User: The target is dihydrofolate reductase from Verrucomicrobiota: MSFSLKAIAATSLDRVIGKDGDLPWRLPDDLKWFKKITSGHTIFMGRKTWDSLRRPLPNRRNVVLSRTMKAVEGMEVIRSLKELETIGLSGDVFVIGGGELYEQLLAQCGELYLTTVLRKVPDGDAFFPEYEHLFDSKEKLAETKDFILQRWVRKTLDS

The starting nanobody is: QLQLVESGGGLVQPGGSLRLSCEASGFKVRYNIIGWYRQAPGKQRELVAFITNEGSTNYADSVKGRFTISRDNAKNTVYLQMNSLRPEDTAIYYCAKANRLDNEVLPESFNEWGKGTPVTVSS

Co-folded model of the target and the binder:
């Protein structure tokens, strides 16, 4: 591959990433990390995640997987995962959601930046997949009373 | 499924007051950044005020000291109290919600909009 596939996500203690298009948290310090980690790179998302943004995030190449969506200024649409290899990606590509995209791609990610929000959401309807078995090591990047951010690394697959 | 419904607009004389309401459904105002925009005829839409999930407020210079944004989490509603109204405040006023992935509050950060409530300030 001409690019490095990575994931970045925030999940509750019970791996919830969504509830009816909303969550019972907004963590500004985590959003600062999200911007810092992804700026200058490509972000890759499904249609539902795009619908929650409705505009491209600045200073990043914005790529959306959708069978039917028409592209708008500042973003690109691909119709299948195979097209990731054909649109000239380079450097880091971050999967930013939703749950189906994480399920399909997490096993191919060399790194995962995961914020664990220190609460449970028992009636969640979108989930982050089980992930710990996919990675060889982890590094804590930040911790607050509300969350822990860790970088999970797969170091034996490519060398 | 997300909705923002504005109310409280109307006709008022210069120097008068109005309170606009924005009732949200499908999300909680307490976890989101909510702003008020206005658009006068023939003009670009402008950000007037916003309130963050942490309760911090910000105002455009043209309304600072005259307008106050506030929030009632129990009613899931954001208010704009407009005092000392001037003819140049005449506009359609829109409530808007910022996206959840953008940490900076810029005019372009707002991605969900109400239909607006008209305010006319005229002698």

Advisor: All structures and binding effects discussed here are computed predictions, not experimental measurements.

User: Numbering each chain sequentially, what does R100→Y in the binder's CDR3 do?

Advisor: Predicted binding is reduced, so the starting design stays. Binder R100 forms a salt bridge with target D22 and a hydrogen bond to the backbone of target W25. Tyrosine lacks the positive charge, which may matter, but the mutant cannot be placed reliably, so its contacts are unknown.

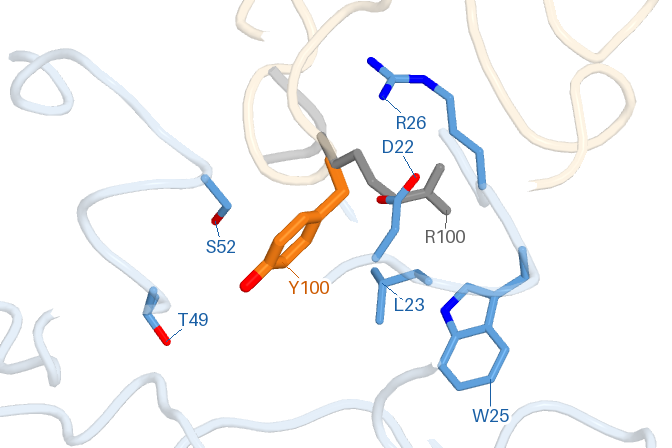
Binder R100→Y near target D22 and W25, with the old side chain gray, the new one orange and target residues blue. These views use one predicted model apiece and draw its polar contacts as dashes; the description keeps to bonds found in a majority of the models.

User: What about L101→F, next along CDR3?

Advisor: Computed binding goes up, making this the best design so far. Leucine rests against target F34, L53 and L57. Phenylalanine keeps those neighbors and also reaches T49 and I96, so the larger ring probably fills this mostly hydrophobic pocket better. The gain comes even though binder R100 loses its salt bridge to target D22 and binder N111 its packing against target L53.

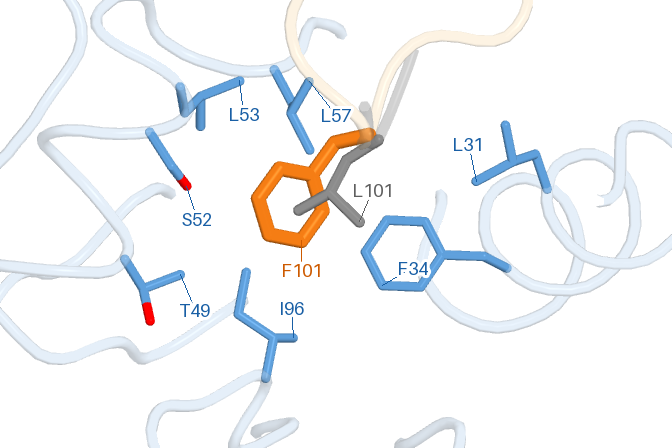
Binder L101→F among target F34, T49, L53, L57 and I96.

User: With F101 kept, how do Y31→W in CDR1 and E54→W in CDR2 fare together?

Advisor: This mutant scores far below the best design so far. Binder Y31 lies against target P24 and W25, while E54 only grazes target P28. The tryptophans may be too bulky, but there is no dependable model of the complex, and neither change can be blamed alone.

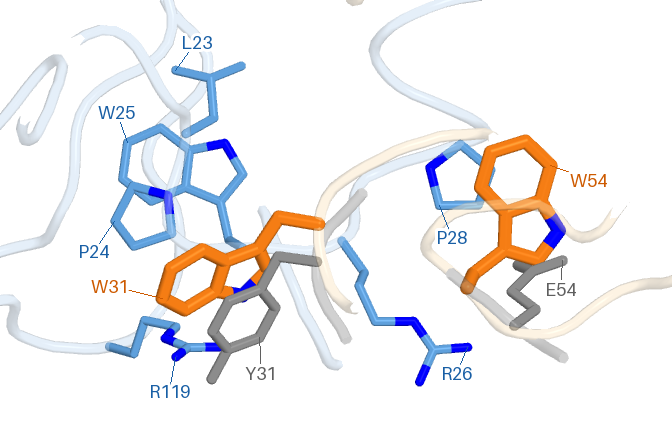
Binder Y31→W and E54→W with target P24, W25, R26 and P28.

User: And R100→M?

Advisor: Predicted binding drops sharply. Binder R100 now sits against target L23, without its earlier salt bridge. Methionine is also long and flexible, yet gives no convincing bound arrangement. This suggests that arginine's charged, hydrogen-bonding tip matters even when it is not paired with target D22.

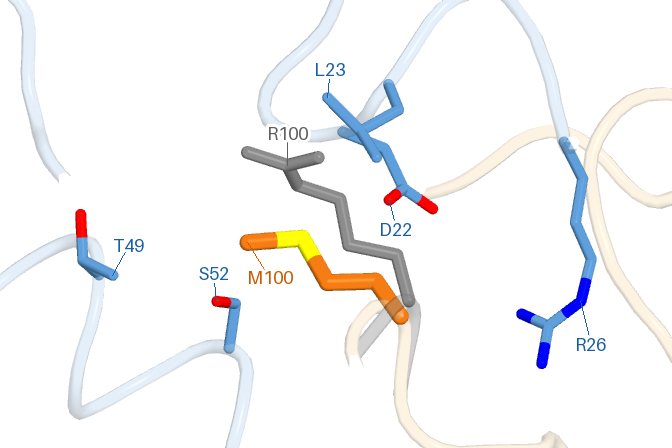
Binder R100→M near target D22, L23 and S52.

User: What happens with G26→L in CDR1?

Advisor: Computed binding goes down. Glycine sits at the fringe of target D20 and D22, and leucine only skims D20, while binder K28 loses its backbone hydrogen bond to target D22. The larger side chain adds no real packing and may disturb a loop shape that glycine allows.

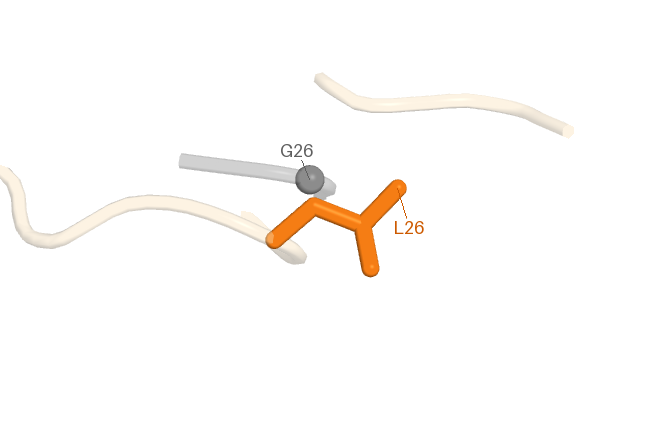
Binder G26→L, with no target residue near enough to draw.

User: How about I33→V in CDR1 with A98→L in CDR3?

Advisor: Predicted binding is improved, and both changes carry forward. Valine leans on target R26 as isoleucine does, and binder position 98 remains in only faint contact with it. Elsewhere, binder N103 gains a hydrogen bond to target R26, while binder K28 loses its backbone bond to target D22. The pair may subtly reposition the loops, but their separate effects are unknown.

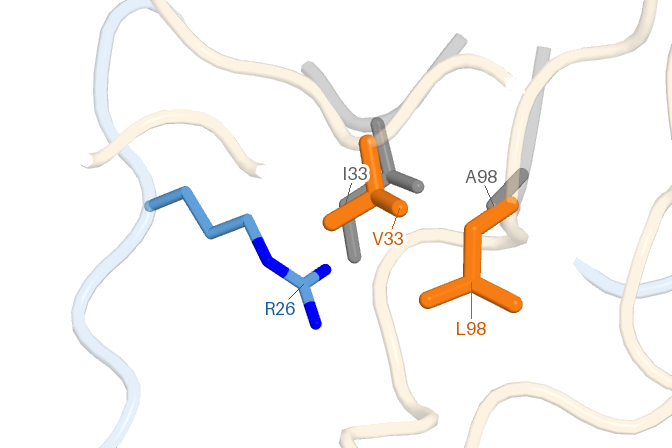
Binder I33→V and A98→L beside target R26.

User: What do N53→V in CDR2 and R100→D do to that design?

Advisor: They greatly reduce predicted binding. Binder N53 lies along target R26 and hydrogen-bonds to its backbone, while R100 contacts target L23 and hydrogen-bonds to S52. Valine has no polar side-chain group, and aspartate shortens position 100 and reverses its charge. Either could hurt, but the mutant's placement is too uncertain to say how.

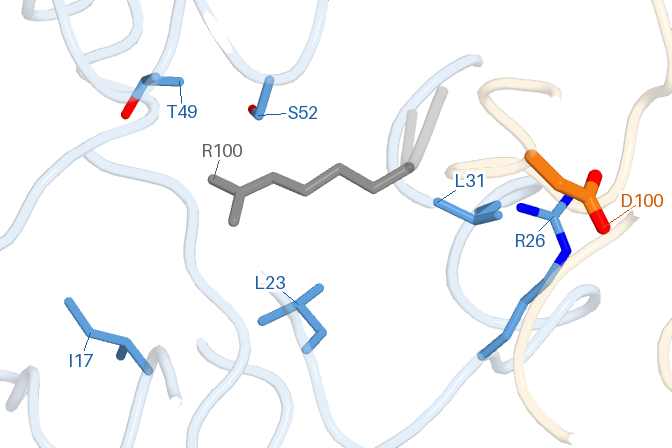
Binder R100→D overlaid on the earlier design's pose, near target L23, R26 and S52.

User: And N53→D with D102→E in CDR3?

Advisor: The pair scores below the best design so far. Binder D53 trades the hydrogen bond to target R26's backbone for a salt bridge with that residue. Binder D102 has a backbone hydrogen bond to target R26 and a salt bridge to R55, and E102 keeps neither. Binder F101 also loses target I96, and binder E108 and S109 lose contacts with R55. Glutamate preserves the charge, so its extra length may be a poor fit.

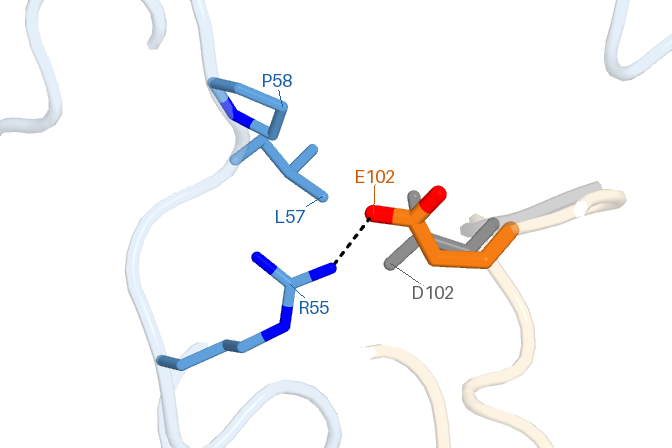
Binder D102→E near target R55, L57 and P58.

User: What if D102→A comes with its neighbor's change, N103→D?

Advisor: Predicted binding is essentially unchanged, and neither change is kept. Binder A102 retains the backbone bond to target R26 but cannot pair with R55. Binder D103 gives up asparagine's hydrogen bonds to target R26 and the P28 backbone, stays against L31, reaches K32 and forms a salt bridge with K35. That bridge, with hydrogen bonds regained by binder K28 and N111, may offset the losses.

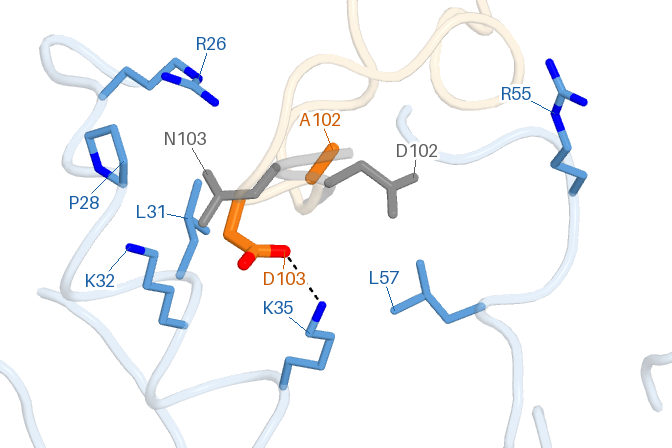
Binder D102→A and N103→D with target R26, L31, K32, K35 and R55.

User: How does Y31→F do alongside S109→A in CDR3?

Advisor: This mutant scores above the best design so far and replaces it. Binder F31 still rests on target P24 and W25 but lacks tyrosine's hydrogen bond to R119. A109 loses serine's hydrogen bond to target R55, and binder R100 switches from hydrogen bonding with target S52 to packing against it. Both hydroxyls seem dispensable, though the contacts do not explain the gain.

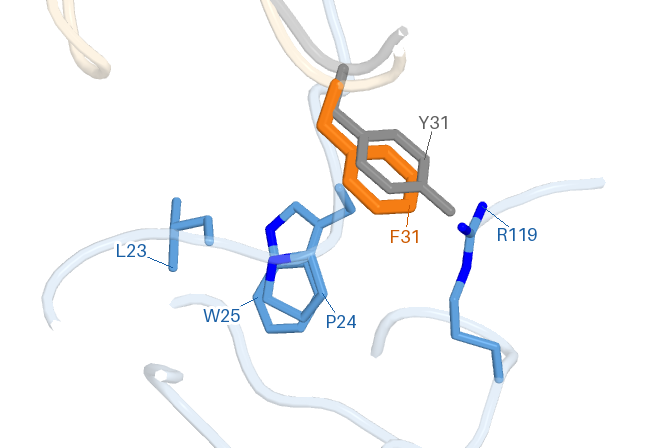
Binder Y31→F beside target P24, W25 and R119.

User: With F31 and A109 in place, what do N53→D and D102→E do?

Advisor: Computed binding falls steeply. Binder D53 again exchanges its hydrogen bond for a salt bridge with target R26. E102 keeps the backbone bond to R26 this time but still misses target R55, and binder N99 loses its contacts with target R26 and L53. In both backgrounds, the new salt bridge appears insufficient to make up for what is disrupted.

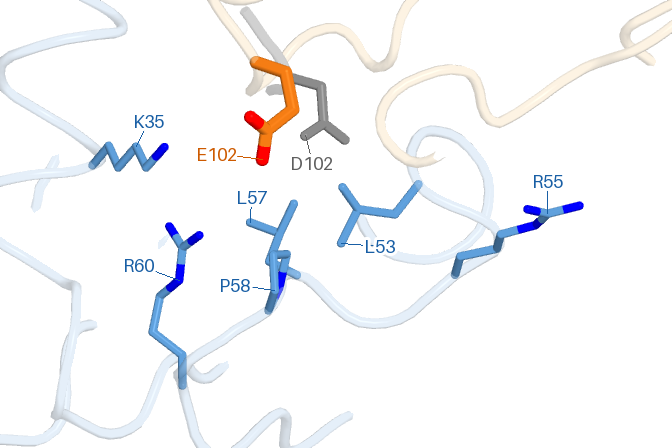
Binder D102→E with target K35, L53, R55 and L57.

User: What about R100→Q plus D102→Y?

Advisor: Predicted binding is much reduced. Binder R100 fits against target L23 and S52, and D102 engages target R26 and R55. The changes remove the charges on either side of binder F101, which might unsettle that loop, but no trustworthy structure emerges to show new contacts.

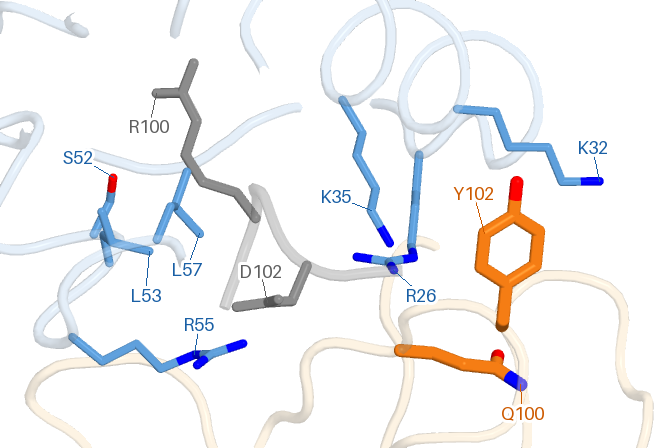
Binder R100→Q and D102→Y overlaid on the earlier design's pose, near target R26, S52 and R55.

User: And the reversal F31→Y, combined with D102→A?

Advisor: It scores far below the best design so far. Either ring contacts target P24 and W25, but alanine forfeits the salt bridge to target R55. Binder N99 also loses target R26 and L53, and binder E54 loses target P28. The missing bridge is a plausible cause: unlike the earlier A102 mutant, this one has no D103 pairing with target K35 to compensate.

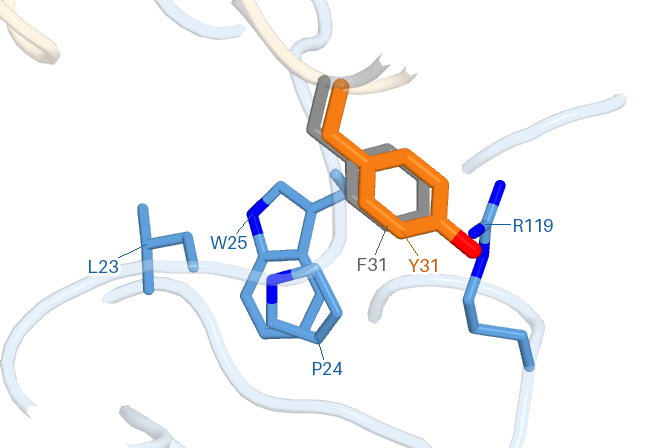
Binder F31→Y near target L23, P24 and W25.

User: How do F27→A in CDR1 and A109→V fare?

Advisor: Computed binding goes down a long way. Binder F27 lies against target D22, whereas A109 only brushes target R55. Removing the ring could cost packing, and branched valine could crowd its surroundings, but the modelled complex is too uncertain to distinguish these possibilities.

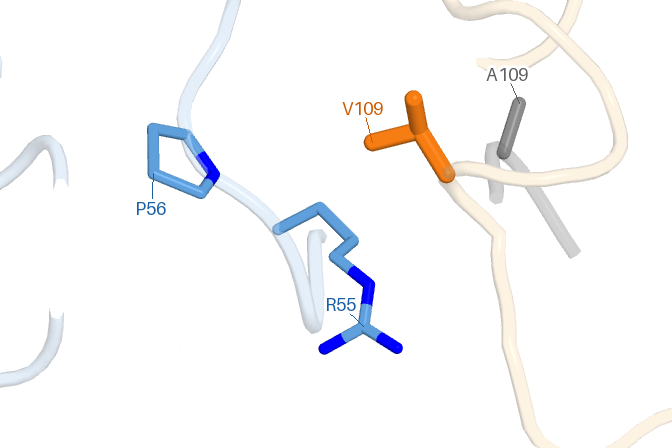
Binder A109→V beside target R55 and P56.

User: What does F31→Y do when paired with G26→V?

Advisor: Predicted binding stays about level, so the best design so far stands. Binder V26 remains peripheral, just reaching target D20, and Y31 keeps the contacts with target P24 and W25. Unless the changes cancel out, tyrosine is acceptable here, which points toward D102→A as the main cost when it accompanies F31→Y.

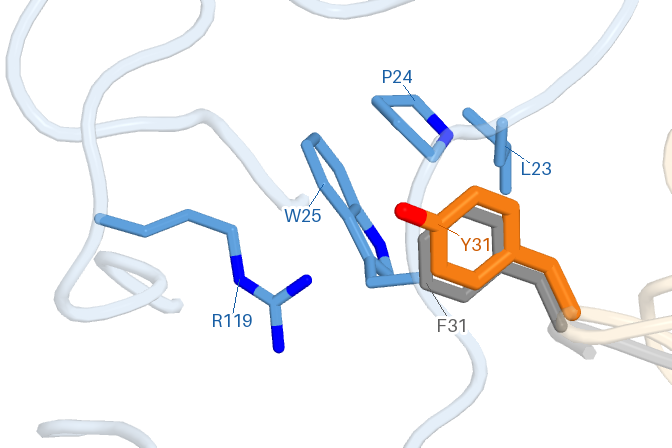
Binder F31→Y with target P24, W25 and R119.

User: What about V33→W with N103→E?

Advisor: There is a large fall in computed binding. Binder W33 still meets target R26, and L98 now does too. E103 contacts target L31 and K32 and forms a salt bridge with K35, but loses asparagine's hydrogen bonds to R26 and P28. Binder E54 also leaves target P28. Since D103 makes a similar trade in a mutant with no net loss, tryptophan's bulk is a reasonable suspect, though glutamate's length may contribute.

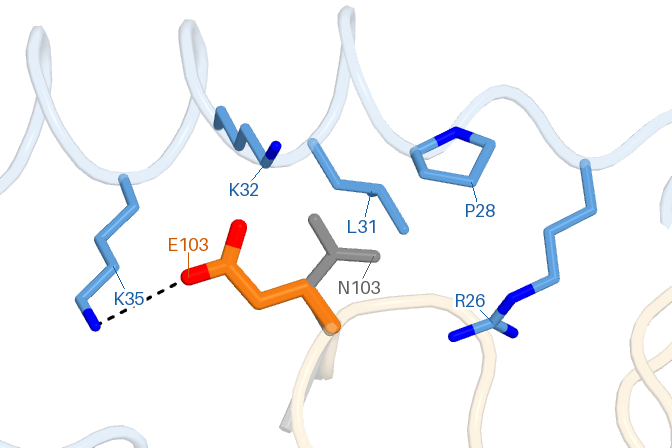
Binder N103→E among target R26, P28, L31, K32 and K35.

User: And F31→M with N32→I, both in CDR1?

Advisor: The mutant scores far below the best design so far. Binder F31 offers a flat ring to target P24 and W25, while N32 has only marginal contact with target D22 and R26. Methionine may match that surface poorly, or isoleucine may distort the loop. With no reliable placement, both ideas remain tentative.

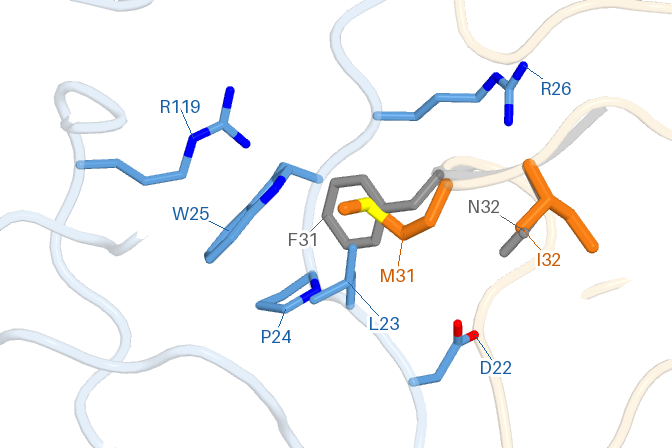
Binder F31→M and N32→I overlaid on the earlier design's pose, near target D22, P24, W25 and R26.

User: Which design ranks highest overall?

Advisor: The one carrying Y31→F, I33→V, A98→L, L101→F and S109→A. Its predicted binding is far better than the starting design's, and its interface is modelled with confidence.

Its sequence is: QLQLVESGGGLVQPGGSLRLSCEASGFKVRFNVIGWYRQAPGKQRELVAFITNEGSTNYADSVKGRFTISRDNAKNTVYLQMNSLRPEDTAIYYCAKLNRFDNEVLPEAFNEWGKGTPVTVSS

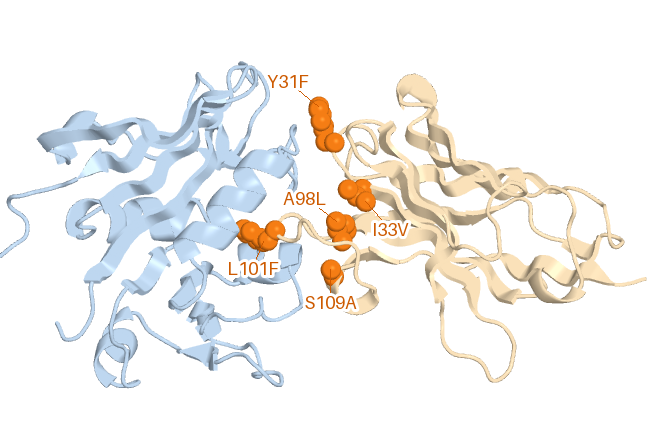
The whole complex, with the target pale blue, the binder pale orange and side chains that differ from the start as orange spheres.

User: What does this target want from a binder?

Advisor: The predictions favor an interface centered on CDR3, with phenylalanine at binder 101 filling the pocket of target F34, T49, L53, L57 and I96. Beside it, they favor arginine at 100, against target L23 and S52, and a short acidic side chain at 102 to pair with target R55.

Target R26 is another hub, hydrogen-bonded by binder N53 and N103 and by the backbone of N99 and D102, with compact V33 alongside. In CDR1, the favored designs have aromatic rings at 27, against target D22, and at 31, against target P24 and W25. Binder E108 contacts target R55, and binder N111 and E112 engage target R54, though no mutant tests these positions directly.

The predictions argue against replacing binder R100 or putting leucine at 26. Less certainly, because the changes come in pairs, they disfavor tryptophan at 31, 33 or 54, removing the CDR1 rings, replacing N53, and lengthening D102 or dropping its charge without compensation. An added salt bridge does not guarantee better predicted binding, and the clearest gain comes from fuller hydrophobic packing.